Client: The target is ribonuclease VapC from Hyphomicrobiales: MSFVIDASLVAAWLLPEEYSDAAETVIASIAEPCPAPSLFWFEIRNILVMSERRGRIASGGALLGMERVRRLPLDDAGIGGDGSILLLASNHILSAYDAAYLALAINRNVPLATLDRKLAAAARKEGVTVLGPYAHGD

The starting antibody Fv, numbered sequentially along each chain, is: VH: EVQLVQSGAEVKKPGSSVKVSCKASGYTFTRYDMHWVRQAPGQGLEWIGEIDPLFGITNYNQKFKDRATLTVDKSTSTAYMELSSLRSEDTAVYYCARLQGPGDLLGGLDIWGQGTLVTVSS VL: DIQMTQSPSSVSASVGDRVTITCKASQGVYDIFAWYQQKPGKSPKLLIYAANNLESGVPSRFSDSGSGTDFTLTISSLQPEDFATYFCQQSFSTPWTFGGGTKVEIK

Predicted starting complex, target first:
Amino acid sequence: MSFVIDASLVAAWLLPEEYSDAAETVIASIAEPCPAPSLFWFEIRNILVMSERRGRIASGGALLGMERVRRLPLDDAGIGGDGSILLLASNHILSAYDAAYLALAINRNVPLATLDRKLAAAARKEGVTVLGPYAHGD
Amino acid sequence: EVQLVQSGAEVKKPGSSVKVSCKASGYTFTRYDMHWVRQAPGQGLEWIGEIDPLFGITNYNQKFKDRATLTVDKSTSTAYMELSSLRSEDTAVYYCARLQGPGDLLGGLDIWGQGTLVTVSS
Amino acid sequence: DIQMTQSPSSVSASVGDRVTITCKASQGVYDIFAWYQQKPGKSPKLLIYAANNLESGVPSRFSDSGSGTDFTLTISSLQPEDFATYFCQQSFSTPWTFGGGTKVEIK
Repeated sequence: MSFVIDASLVAAWLLPEEYSDAAETVIASIAEPCPAPSLFWFEIRNILVMSERRGRIASGGALLGMERVRRLPLDDAGIGGDGSILLLASNHILSAYDAAYLALAINRNVPLATLDRKLAAAARKEGVTVLGPYAHGD
Repeated sequence: EVQLVQSGAEVKKPGSSVKVSCKASGYTFTRYDMHWVRQAPGQGLEWIGEIDPLFGITNYNQKFKDRATLTVDKSTSTAYMELSSLRSEDTAVYYCARLQGPGDLLGGLDIWGQGTLVTVSS
Repeated sequence: DIQMTQSPSSVSASVGDRVTITCKASQGVYDIFAWYQQKPGKSPKLLIYAANNLESGVPSRFSDSGSGTDFTLTISSLQPEDFATYFCQQSFSTPWTFGGGTKVEIK
């Protein structure tokens, strides 16, 4: 099954201090290429840079982290459309970053995997199937 | 108990192939990368390659790229290393070794198999 | 390929001695390296990973210093069970490479 994965979920799979059984389960379920907005790569780089800078991972860990993320079968789906992203951000009081993931899931008619409670709630309101700990609003 | 158990010693003729198995137990097989390393008699350690058991993605030392094949069987938690076109200089102990956990990006090879001696003699 | 040059190739020492082993990488590897101990007929055993992280169950007499290209393993007071061969290893760049080993022998 193909689905959109947000950067925070991948970080929780990748980084020791962010460990999540839910993230592990979602990543293990990937059986085919999953679409990701181009933004995803910039968000992962930033998470890794900040983790290294804060001492959460050792020197050089950001580069190895990117290598591990590059193993994931992700298809870069581009930057998305301004109208759809800005409308979703406004309607659900999301950042444009989060709205980009939701917009892609809607456009491709696929689930959205996230650990973000607000993004999960917005996805449910849009009729998008949510993967992860907030699939049902708990 | 976390362990890696390898297949037994093999004696091979030059030009043939060998396939070494590595059975993992005591942990979730798909969460840890598997590496293969060899050691010729009285020599140091040489990295052959790695496999991601979850996605089957391999990375080989260029020296072995045309002759080595790494595979996994998720249903039996078993990794395999096949080396073809054997030469006398391929005589070595072959090890499988697990890379430390998925959340430890900078980990080392924390669990090793017992080693499999492969002897290539004419 | 990143070459790991280990020295000395052997050292003869007595119980209680301080032993140091050096490892030099041909290019920077940050803190992405490890030390292994190997006894005759046995598999290598991880001692230290990611520069300064002592593997569980490894005695505190083992320590490491350095970063980038120059690394040192120190055994502060050699014990009978420490007579073995030691290897450094970088995992920054494929192929992963090991030092040539240092055999620590009883004097």

Consultant: Every structure and binding outcome here is a computed prediction, not a measurement.

Client: How does the first candidate fare, with phenylalanine in place of heavy-chain Pro102 and tyrosine in place of light-chain Ile32?

Consultant: Predicted affinity falls. Pro102 grazes the target's Trp13, Leu14, Glu24 and Arg68, while Ile32 rests against its Gly60 and Leu64. The candidate has no reliable pose. The aromatic rings may be too bulky, but neither mutation can be blamed alone.

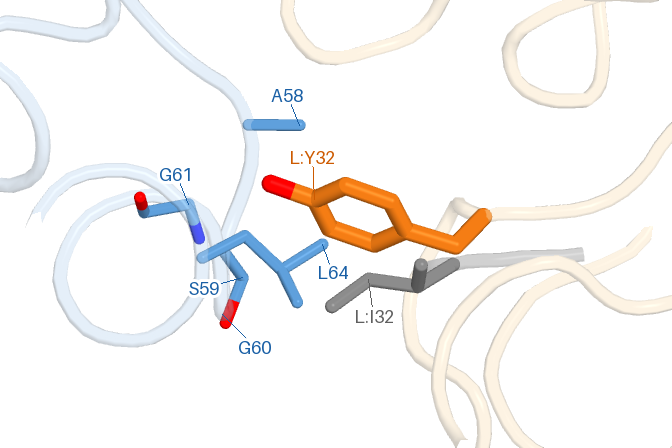
Tyrosine (orange) in place of light-chain Ile32 (gray), with target residues including Gly60 and Leu64 in blue. These views use one predicted model apiece and draw its polar contacts as dashes; a bond that most other predictions lack is treated as absent in the text.

Client: What about glutamine in place of heavy-chain Asp52?

Consultant: That is predicted to be harmful. Aspartate lightly touches the target's Arg71, so removing its charge probably costs an attraction. Glutamine's own contacts are uncertain.

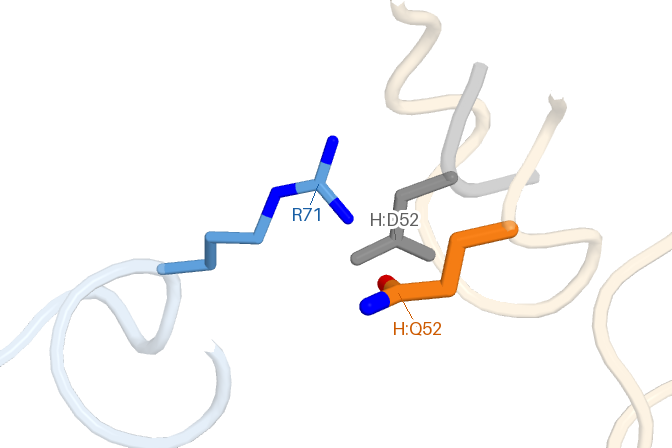
Glutamine in place of heavy-chain Asp52, with target Arg71.

Client: And aspartate in place of heavy-chain Gly103?

Consultant: Predicted affinity falls sharply. Glycine skims the target's Leu14 and Pro16. The candidate cannot be placed confidently, but a charged side chain plausibly suits that nonpolar spot poorly.

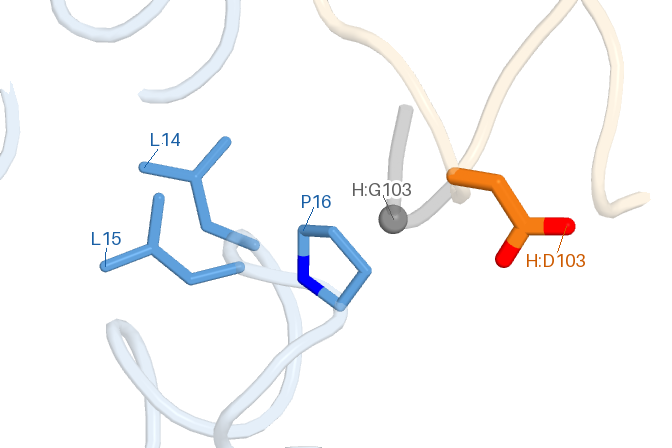
Aspartate in place of heavy-chain Gly103, with target Leu14, Leu15 and Pro16.

Client: Leucine in place of light-chain Asp31?

Consultant: It is predicted to be very harmful. Aspartate lies just within reach of the target's Ala58 and Ser59, and leucine leaves no dependable pose. This loop may prefer a polar neighbor.

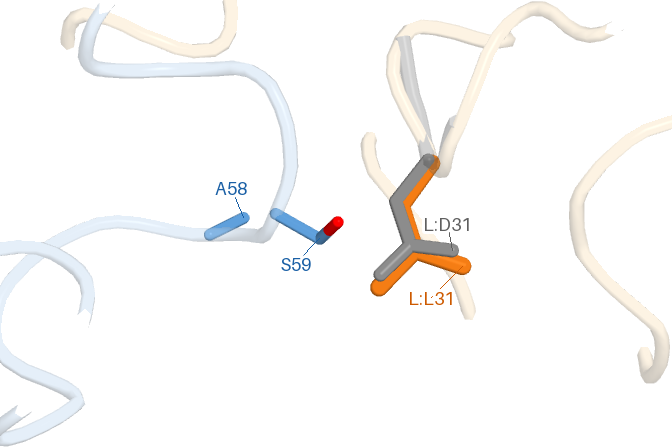
Leucine in place of light-chain Asp31, overlaid on the earlier pose, with target Ala58 and Ser59.

Client: What about arginine in place of that same Asp31?

Consultant: Predicted affinity again falls steeply, with no trustworthy pose. Polarity alone therefore seems insufficient: aspartate's compact shape or negative charge may be what matters.

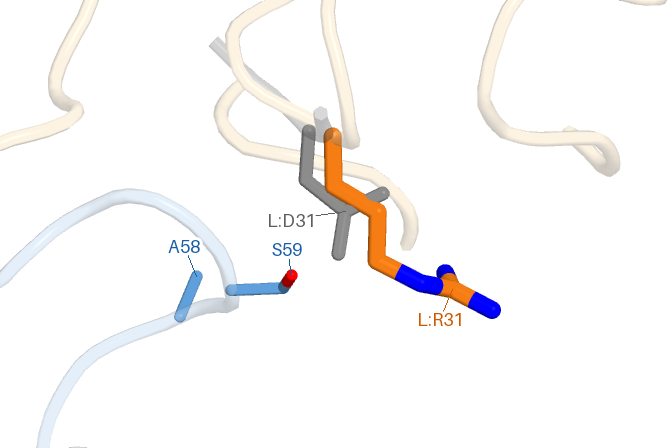
Arginine in place of light-chain Asp31, with target Ala58 and Ser59.

Client: Lysine in place of light-chain Asn53?

Consultant: Predicted affinity rises, and this candidate replaces the starting design as the incumbent. The mutation adds positive charge to CDR-L2, but neither residue touches the target consistently, so contacts don't explain the gain.

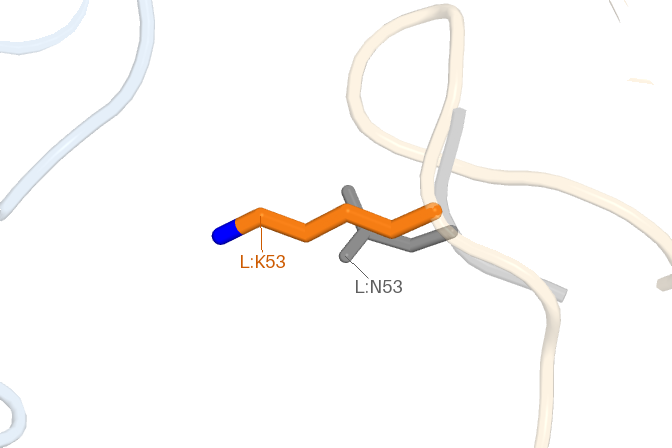
Lysine in place of light-chain Asn53, with no target residue close enough to draw.

Client: On that background, what does asparagine in place of light-chain Phe92 do?

Consultant: It is predicted to be harmful. The ring lies against the target's Leu63, whereas the smaller, polar asparagine finds no lasting partner. Light-chain Asp31 also loses its packing and backbone hydrogen bond with target Ser59, suggesting that the ring helps seat the neighboring CDR-L1.

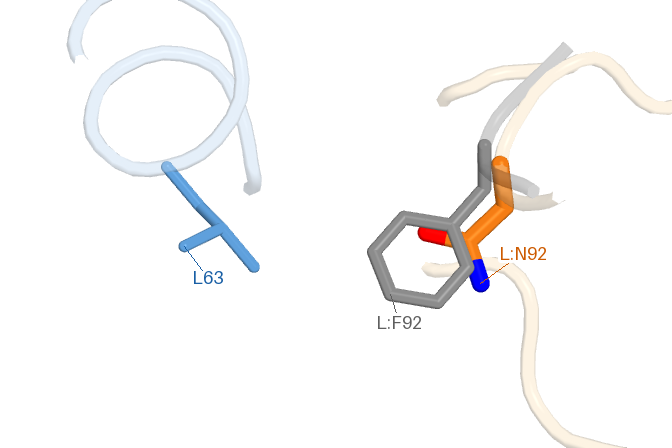
Asparagine in place of light-chain Phe92, with target Leu63.

Client: Glutamine in place of heavy-chain Asp33?

Consultant: Predicted affinity falls a long way. Aspartate forms a salt bridge with the target's Arg71, which a neutral amide cannot reproduce. That is the likely cause, though the candidate's pose is unresolved.

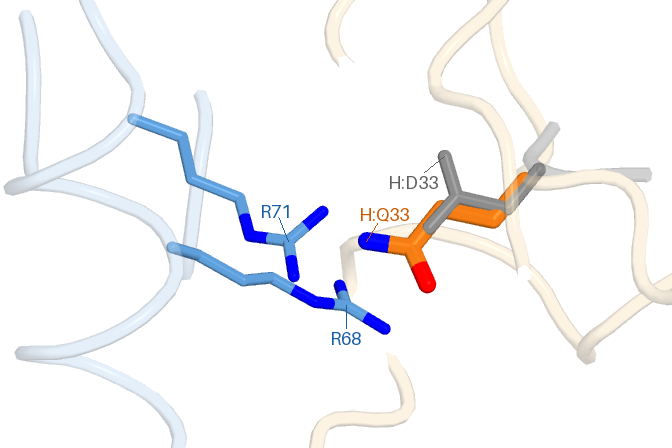
Glutamine in place of heavy-chain Asp33, with target Arg68 and Arg71.

Client: How about glycine in place of heavy-chain Pro102?

Consultant: The mutation is predicted to be harmful. In the incumbent, proline sits against the target's Tyr19; glycine merely brushes its Arg68. Proline probably supplies both nonpolar surface and stiffness to CDR-H3.

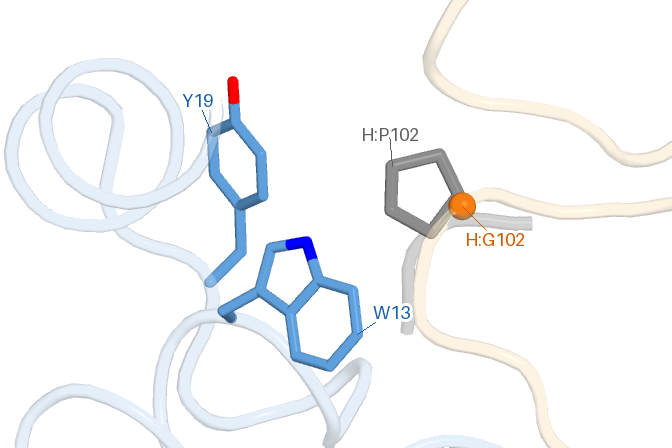
Glycine in place of heavy-chain Pro102, with target Trp13 and Tyr19.

Client: Isoleucine in place of light-chain Tyr30?

Consultant: There is a large fall in predicted affinity. Tyrosine covers the target's Ser59 and Gly60, and no convincing pose emerges with isoleucine. A flat ring may fit that exposed backbone better than a shorter, branched side chain.

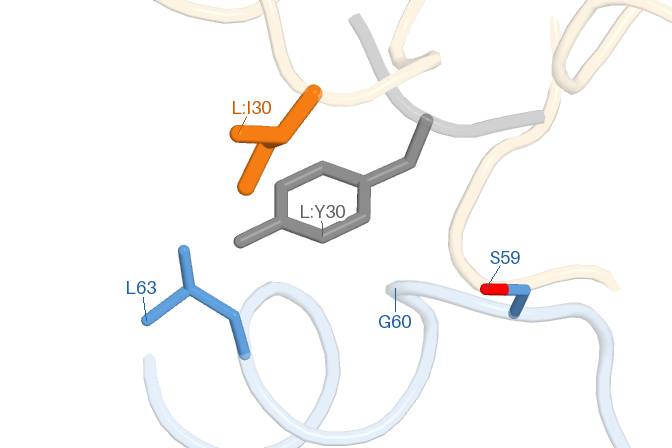
Isoleucine in place of light-chain Tyr30, with target Ser59, Gly60 and Leu63.

Client: And glycine in place of heavy-chain Asp104?

Consultant: This is predicted to be helpful, and it joins light-chain Lys53 in the incumbent. Aspartate has no stable target contact. Glycine lightly meets the target's Leu64 and Arg68, and the backbone of heavy-chain Gly103 gains a hydrogen bond to that arginine. Removing the acid may let the loop settle closer.

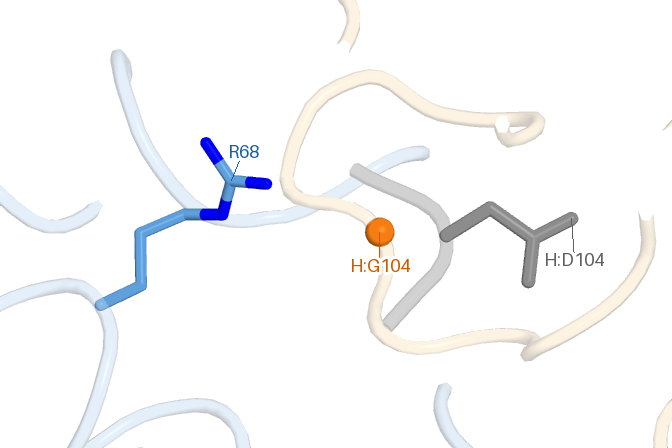
Glycine in place of heavy-chain Asp104, with the old binder overlaid on the new pose near target Arg68.

Client: What about lysine in place of that new Gly104?

Consultant: It is predicted to be harmless but no improvement, so glycine stays. Lysine packs against the target's Trp13, Leu14 and Arg68 and forms a backbone hydrogen bond with Leu14, while heavy-chain Phe55 reaches target Ile27. However, the Gly103 hydrogen bond disappears, as do heavy-chain Asp52's packing and salt bridge with target Arg71. Gains and losses appear to cancel, and lacking aspartate here may matter more than being small.

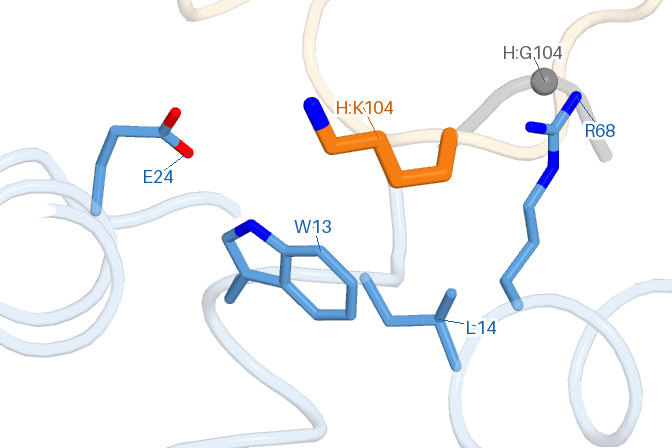
Lysine in place of heavy-chain Gly104, with target Trp13, Leu14, Glu24 and Arg68.

Client: Glutamate in place of heavy-chain Asp33, together with asparagine in place of heavy-chain Asp52?

Consultant: Predicted affinity falls. In the incumbent, Asp33 pairs with the target's Arg68 and Arg71, and Asp52 also pairs with Arg71. The longer glutamate keeps only the Arg68 bridge, and neutral asparagine holds no consistent contact. Losing both bridges to Arg71 is a plausible cause, though the mutations' shares cannot be separated.

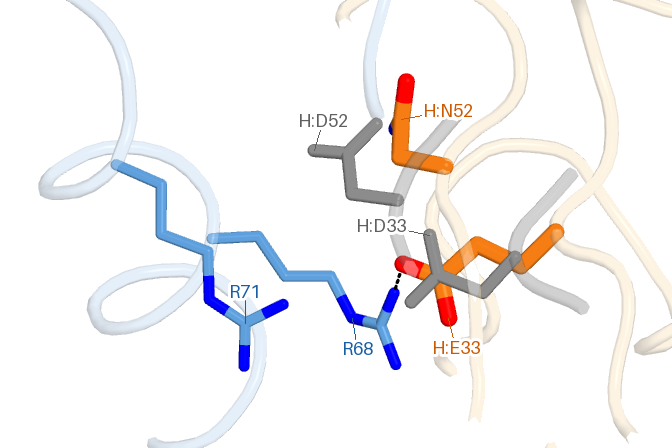
Glutamate and asparagine in place of heavy-chain Asp33 and Asp52, with target Arg68 and Arg71.

Client: Proline in place of heavy-chain Leu99, with alanine in place of heavy-chain Asp110?

Consultant: The pair is predicted to be helpful and enters the incumbent. Leu99 only grazes the target's Arg68, while Asp110 and both replacements make no persistent contact. Elsewhere in the heavy chain, the backbones of Arg31 and Leu105 gain hydrogen bonds to target Arg68 and Ala58 respectively, and Leu106 meets target Ile57, although Gly103 loses its bond to Arg68. The effect looks indirect, perhaps a reshaping of CDR-H3, and neither mutation earns the credit alone.

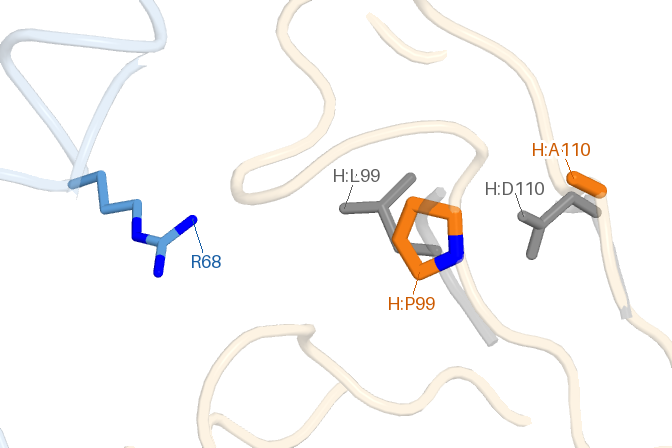
Proline and alanine in place of heavy-chain Leu99 and Asp110, with target Arg68.

Client: Which design is best overall?

Consultant: That last candidate: VH: EVQLVQSGAEVKKPGSSVKVSCKASGYTFTRYDMHWVRQAPGQGLEWIGEIDPLFGITNYNQKFKDRATLTVDKSTSTAYMELSSLRSEDTAVYYCARPQGPGGLLGGLAIWGQGTLVTVSS VL: DIQMTQSPSSVSASVGDRVTITCKASQGVYDIFAWYQQKPGKSPKLLIYAANKLESGVPSRFSDSGSGTDFTLTISSLQPEDFATYFCQQSFSTPWTFGGGTKVEIK

It carries light-chain Lys53 and heavy-chain Pro99, Gly104 and Ala110. Its predicted affinity is far above the starting design's, with moderate confidence in the modeled interface.

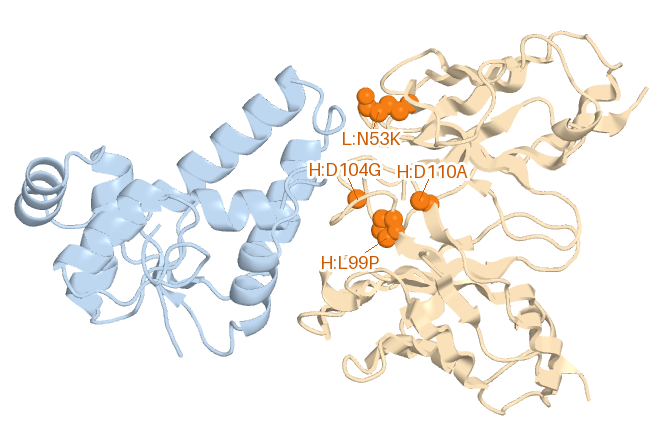
The final complex, with the target pale blue, the binder pale orange and the mutated side chains as orange spheres.

Client: So what does this target want from a binder?

Consultant: The predictions favor short acidic side chains at heavy-chain 33 and 52, facing target Arg71, and aromatic rings at light-chain 30 and 92, against the target's stretch from Ser59 to Leu64. They also favor keeping light-chain Asp31 and heavy-chain Pro102 and Gly103.

Other modeled contacts are untested by mutation. Heavy-chain Arg31 pairs with target Glu24, and heavy-chain Leu54, Phe55, Ile57, Leu105 and Leu106 supply hydrophobic packing.

The predictions argue against neutralizing the acids facing Arg71, giving up those rings, or having aspartate at heavy-chain 103 or 104. The predicted gains come from positions with little direct contact, mostly in CDR-H3. Yet sparse contact is no guarantee that a position is free to change, as heavy-chain Gly103 and light-chain Asp31 show.